# Fitting a minibinder to the strands of a fish galectin

The target is a galectin sequence from a teleost fish: MLITINGQVKPNAKMFTVDFLRGKDIAFHFNPRFNEGGKQAIVRNHKMGDRWGKEERGIQTQFPFVPNTPFEMKILCTFNEFKVAVNNTQVLEFKHRIRELSQINRLSIYNDINLASVRAETLP

The starting design is a 66-residue minibinder: MKKVTIIIPDPDGADIEVILEEDDGTISFEFKFNSSAAELLKRNTHFTLDIAEAMEIAREILRRLQ

This is the structural model for those sequences.
Amino acid sequence: MLITINGQVKPNAKMFTVDFLRGKDIAFHFNPRFNEGGKQAIVRNHKMGDRWGKEERGIQTQFPFVPNTPFEMKILCTFNEFKVAVNNTQVLEFKHRIRELSQINRLSIYNDINLASVRAETLP
Amino acid sequence: MKKVTIIIPDPDGADIEVILEEDDGTISFEFKFNSSAAELLKRNTHFTLDIAEAMEIAREILRRLQ
Repeated sequence: MLITINGQVKPNAKMFTVDFLRGKDIAFHFNPRFNEGGKQAIVRNHKMGDRWGKEERGIQTQFPFVPNTPFEMKILCTFNEFKVAVNNTQVLEFKHRIRELSQINRLSIYNDINLASVRAETLP
Repeated sequence: MKKVTIIIPDPDGADIEVILEEDDGTISFEFKFNSSAAELLKRNTHFTLDIAEAMEIAREILRRLQ
């Protein structure tokens, strides 16, 4: 499964969120933050039974989201992990914590992001 | 290659374009928002999609319309 999001961060954004959901649980919470104590971060986690797991914050690149600048983000769900690329550069990986992958079937995008398009596609 | 474009019209011009496509075993769907629809999403700030259901519907439409 490959998700492609074409969007733009709002002016003066505080954060935006992409959630991949399994019922009431969040299998992959992807949460870029633009001013957390004066710094930018991408927070990832899962939520199960109304409890957050351990946050992951490491990224493989510089922070990739530029205010007021359109971007293309690809989120690839493989057998082992989510892979996130922005403008064709991979930024992070998130190993699956919720392993019932066929039950991760809902996408939610919210907070300080403007959407131009959302695309979902199967892989060969 | 099969491709279907569906226009979901809005009386105020905030139309949504849905593109369904099958190519070499790959099924895709894409939601495109014109400037008016994008402005409405800005104010409401929440997009939600059931991916598995959307894929099943896309497969059925593409199969029957070809």

The site consists mainly of target strands between N105 and E121. Binder strand 3 forms backbone hydrogen bonds along the target's A116 to T122, strand 4 pairs with its L107 and I109, and helix 2 rests near its M1. Every structure and outcome here is computed, and none is measured. Each trial edits the best design so far, called the incumbent.

## Strand 3 and its surroundings

What happens with E21H + F33L, in strands 2 and 3? The pair is predicted to be damaging. E21 forms a salt bridge with the target's R119, whereas histidine makes no lasting contact. F33 lies against target residues L115, A116 and S117; leucine keeps the backbone bond to A116 but packs only against L115. The binder's S28 also loses its hydrogen bond to R119, so a weaker hold on that arginine may contribute.

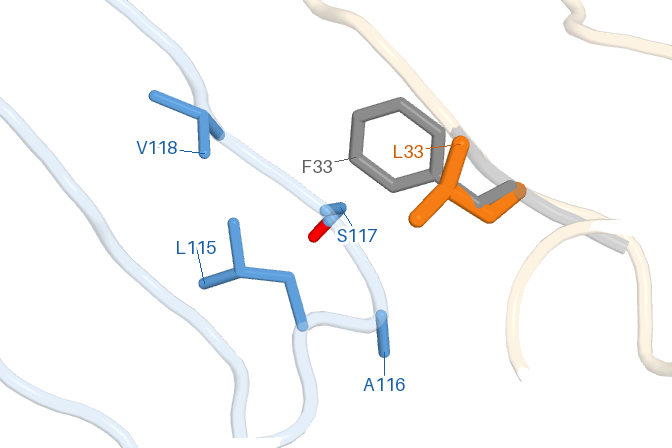
F33L beside target L115 to V118, with the old side chain gray, the new one orange and the target's residues blue. In every panel, a dashed line is a polar contact in that particular model; the text goes by what most predictions agree on, which may be fewer bonds.

How does A38D + D50Q, in helix 1 and strand 4, fare? It is predicted to be tolerated, with no real change. A38 only grazes the target's L115, and aspartate has no steady partner. Q50 settles against the target's R106, which D50 hardly reaches. These look like peripheral contacts, and the starting design remains the incumbent.

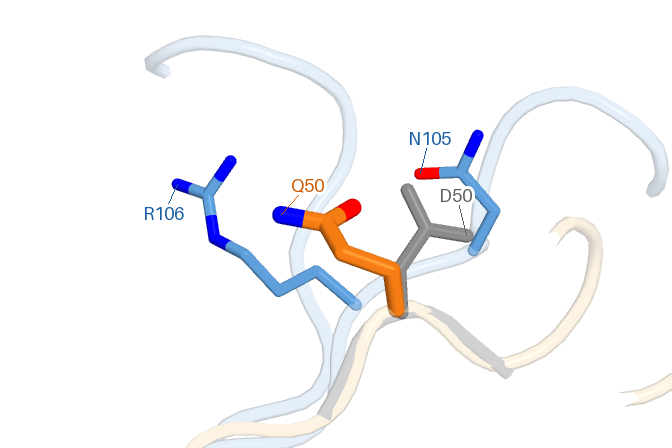
D50Q with target residues N105 and R106.

What about T26R + I27L, at the start of strand 3? The prediction is advantageous, and both edits enter the incumbent. T26 merely brushes the target's last few residues, while the longer arginine packs against its P124. L27 retains isoleucine's hydrogen bonds to the target's T122. Farther away, the binder's T45 gains a hydrogen bond to the backbone of target I113 and contact with L115. The added packing may help, though neither edit is tested alone.

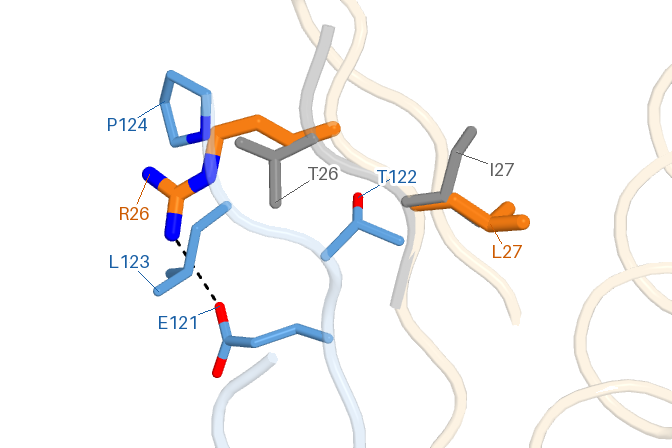
T26R + I27L with target residues E121 to P124.

Does F29L + F33Q, replacing two aromatic rings on strand 3, make a difference? These edits are predicted to be tolerated, but bring no gain and are not kept. Backbone bonds to the target's A120 and A116 survive, although glutamine gives up F33's packing. The binder's S28 and E30 lose their polar bonds to target R119, while its D50 gains a salt bridge to target R106. New contacts may offset the losses, and the ring at 33 appears dispensable here.

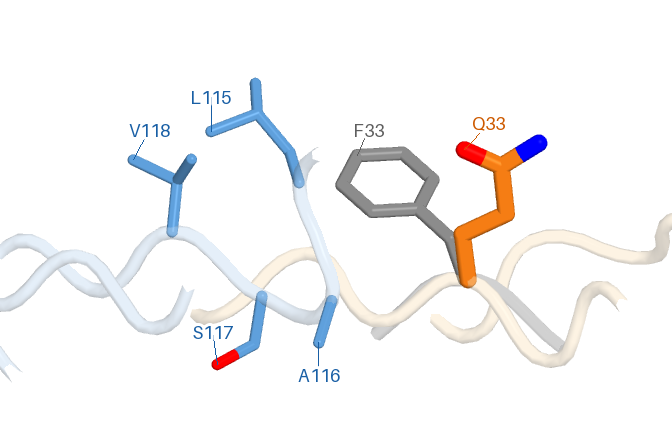
F33Q with target residues L115 to V118.

Where does S28R + E30Q, on the same strand, lead? The computed effect is damaging. S28 hydrogen-bonds to the target's R119, and E30 forms a salt bridge with it. Q30 keeps only the packing, while R28 gains a salt bridge to the target's E121 but brings positive charge close to R119. Swapping attraction for repulsion probably outweighs the new pairing.

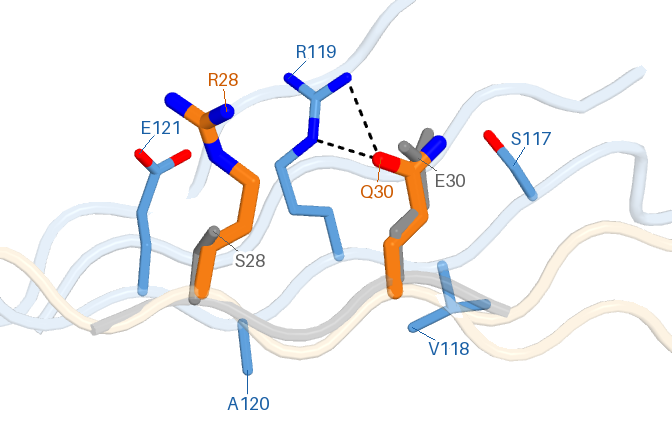
S28R + E30Q with target residues S117 to E121.

## Strand 4 and the hydrophobic patch

What does F47Y + M55Y do to strand 4 and helix 2? It is predicted to be severely damaging. Y47 preserves phenylalanine's contacts with the target's I109, L115 and V118, but adds a hydroxyl to this oily patch, where it may lack a partner. M55 packs against target A120, E121 and T122, whereas tyrosine keeps only T122. Either change could account for the drop.

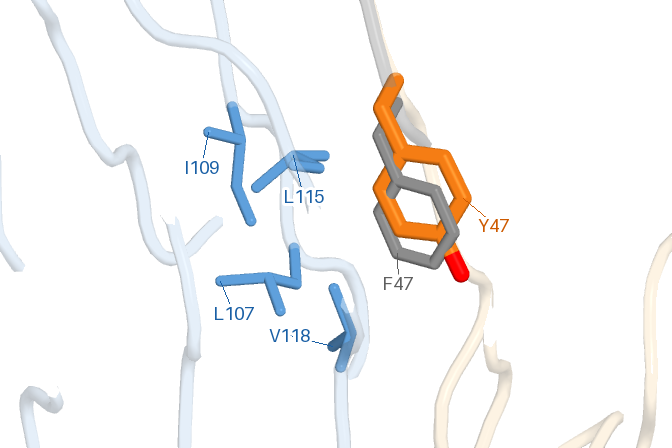
F47Y with target residues L107, I109, L115 and V118.

And K32R + F47R, one edit on each pairing strand? Heavy damage is predicted. Position 32 barely meets the target with either side chain. R47 retains the backbone bond to the target's I109 but packs only against L115, losing I109 and V118. A charged group displacing a ring from a hydrophobic surface is the likelier cause.

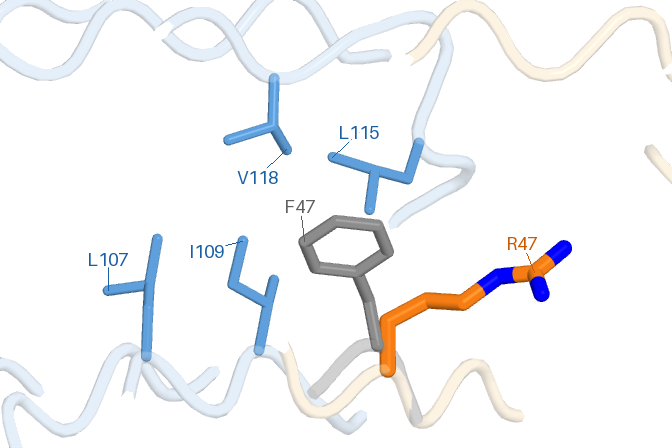
F47R with target residues L107, I109, L115 and V118.

## Strand 3 and the loop before strand 4

How does the design respond to E30W + F31K + T45I? The trio is predicted to be highly damaging. W30 gains packing and a hydrogen bond with the target's S117 but forfeits the R119 salt bridge. K31 keeps the backbone bond to target V118, though it puts a charge where a ring was. In the loop, isoleucine lacks T45's hydroxyl and loses both the bond to target I113 and contact with L115. The blame cannot be apportioned.

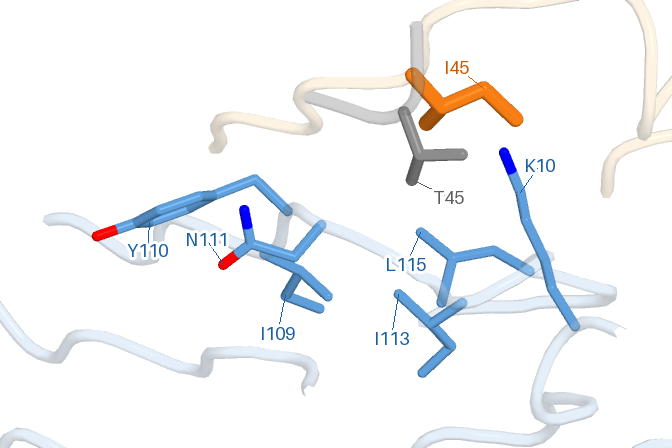
T45I with target residues including I109, Y110, I113 and L115.

What comes of L27H + E30I + F33I, all on strand 3? The predicted outcome is strongly damaging. H27 maintains the bonds to the target's T122. I30 touches target R119 but cannot pair with its charge, and I33 packs only against target L115. Since similar losses are tolerated with F29L + F33Q, the contacts do not fully explain so large a fall.

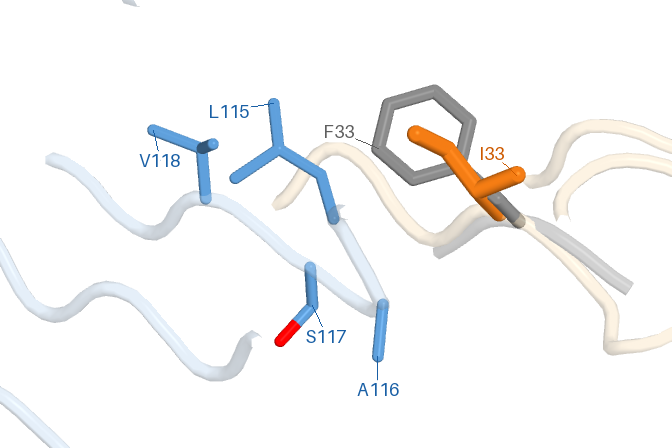
F33I with target residues L115 to V118.

Does the neighboring pair E30N + F31Y change things? It is predicted to be damaging. Neutral asparagine still lies against the target's R119, without the salt bridge. Y31 keeps phenylalanine's backbone bond to target V118. The missing charge pair is the only contact lost and a plausible cause, although tyrosine's hydroxyl could also matter.

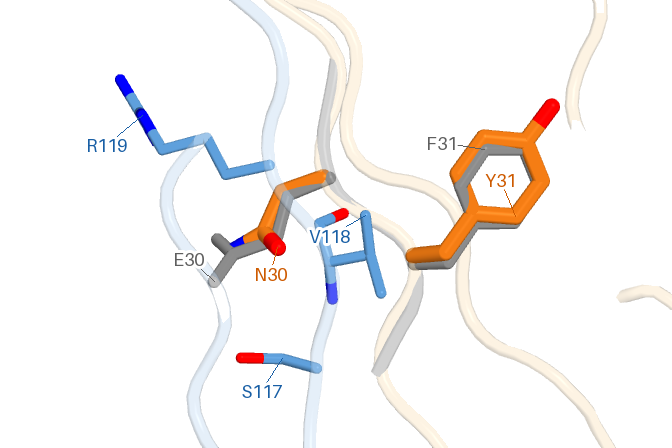
E30N + F31Y with target residues S117, V118 and R119.

What follows from F29A + N44P + M55F, spanning strand 3, the loop and helix 2? The combination is predicted to be advantageous, and all three edits join the incumbent. A29 keeps the backbone bond to the target's A120, and position 44 has no persistent target contact before or after. F55 covers target A120, E121 and T122, as methionine does. The contacts leave the gain unexplained, but the smaller alanine might make room for the new ring, and proline might stiffen the loop.

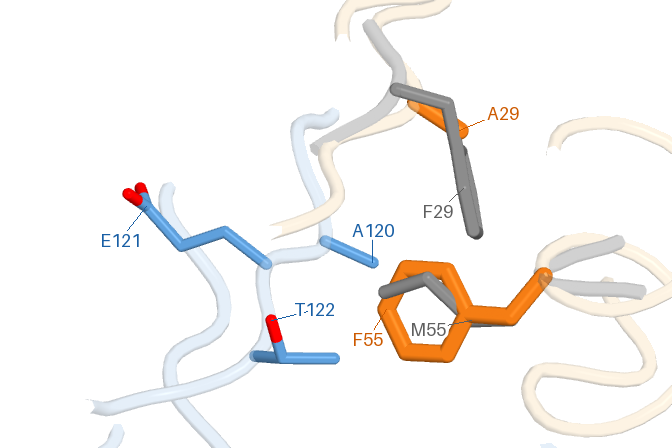
F29A + M55F with target residues A120, E121 and T122.

How about L20A + R43L, in strand 2 and the loop? The predicted effect is damaging. R43 skims the target's K10, while leucine packs against its N114. Elsewhere, the binder's F47 stops packing against target I109. Position 20 has no steady target contact in either form, so trimming it may weaken the binder's own fold.

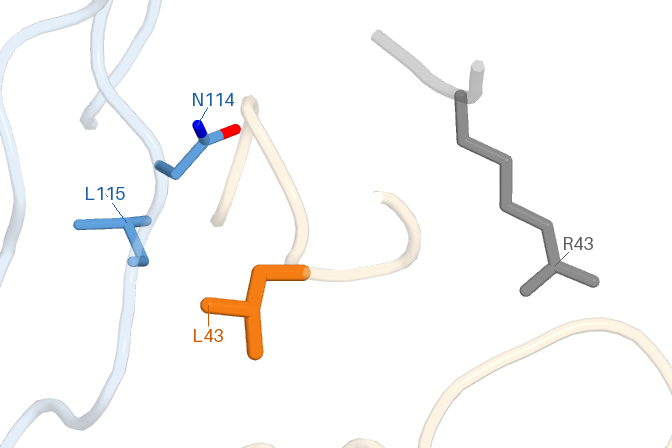
R43L with target residues N114 and L115, the old binder laid onto the new pose.

What is the effect of S28R + F31L + S35G, in strand 3 and helix 1? This set is predicted to be damaging. R28 again trades serine's hydrogen bond to target R119 for a salt bridge to E121 and a nearby like charge, this time with the binder's E30 present. L31 retains the backbone bond to target V118, and position 35 stays off the interface. Repulsion fits both S28R trials, though glycine could also loosen the helix.

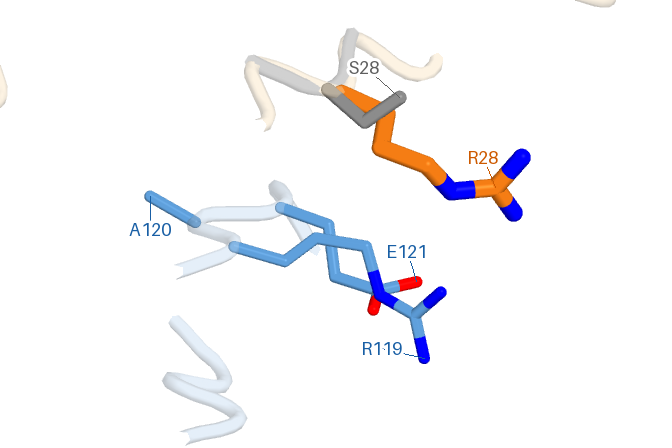
S28R with target residues R119, A120 and E121.

How does T45S + I57E, in the loop and helix 2, compare? Damage is the predicted result. T45 bonds to the backbone of target I113 and packs against I113 and L115; serine, one methyl group smaller, bonds to target K10 and N111 instead. Neither residue at 57 steadily touches the target. The cost could lie in the shifted loop or in putting a charge at a hydrophobic position of the binder's helix.

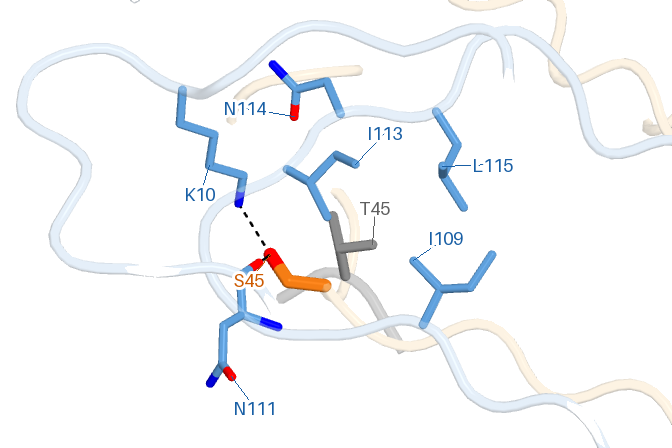
T45S with target residues including K10, N111, I113 and L115.

## The paired strands and the surface between them

What does E30A + F47E do across strands 3 and 4? It is predicted to be very damaging. A30 touches the target's R119 without a salt bridge. E47, like arginine at this position, keeps its backbone bond but packs only against target L115, and the binder's I51 loses contact with target M1. The hydrophobic patch seems to suit neither sign of charge.

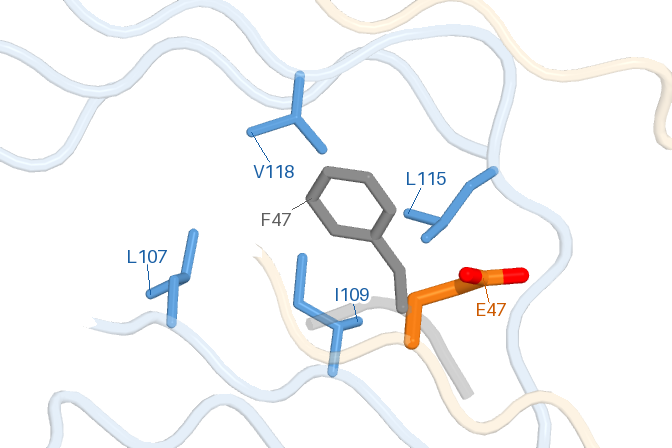
F47E with target residues L107, I109, L115 and V118.

And F47I + L49F, which moves the ring along strand 4? The move is predicted to be severely damaging. Both backbone bonds persist, but I47 loses all of phenylalanine's packing. F49 adds side-chain contacts with the target's L107, I109 and V118, without reaching L115. Ring placement appears to matter beyond hydrophobicity alone, though F49 might also crowd the binder's core.

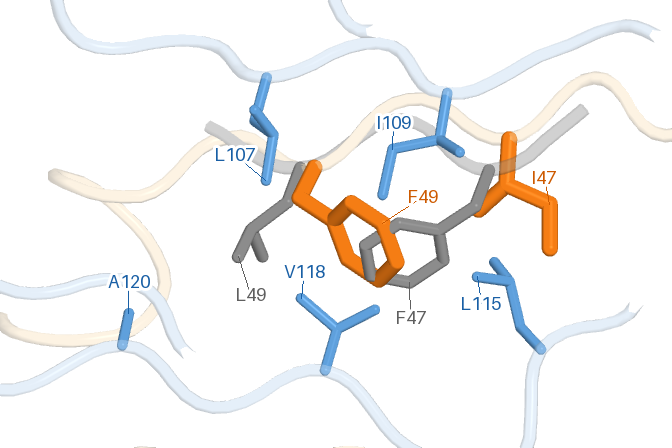
F47I + L49F with target residues L107, I109, L115, V118 and A120.

## The whole interface

The overall best design carries T26R + I27L + F29A + N44P + M55F. It is predicted to be far better than the start, with a confidently modelled interface.

Its sequence is: MKKVTIIIPDPDGADIEVILEEDDGRLSAEFKFNSSAAELLKRPTHFTLDIAEAFEIAREILRRLQ

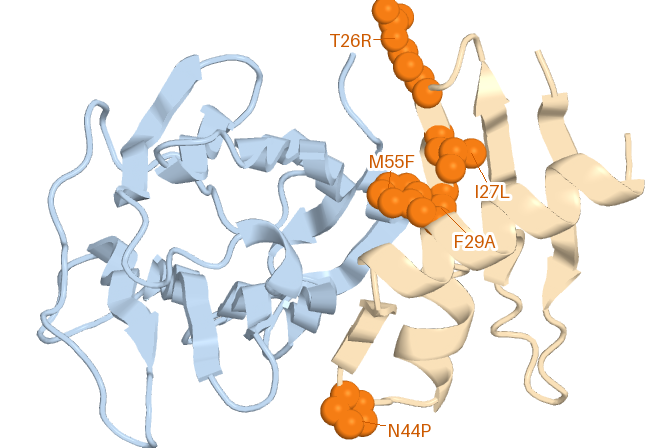
The final complex, with the target pale blue, the binder pale orange and side chains that differ from the start as orange spheres.

The predictions favor a binder that pairs backbone with the target along two strands, through positions 27, 29, 31 and 33 on one side and 47 and 49 on the other. At 47, they favor phenylalanine against the target's I109, L115 and V118. Every design with tyrosine, isoleucine or a charge there fares far worse, although each carries a second edit.

Facing the target's R119, they favor a small hydrogen-bonding serine at 28 and glutamate at 30. Threonine suits 45, offering both a hydroxyl and packing near target I113 and L115. The preferred designs also retain phenylalanine at 31, while 29 and 33 appear more flexible. Arginine at 26 reaches target P124, and phenylalanine at 55 covers target A120 to T122, each supported only alongside its companion edits.

The predictions argue against positive charge beside target R119, polar groups in the hydrophobic patch, and shrinking or charging hydrophobic residues that may support the binder's fold.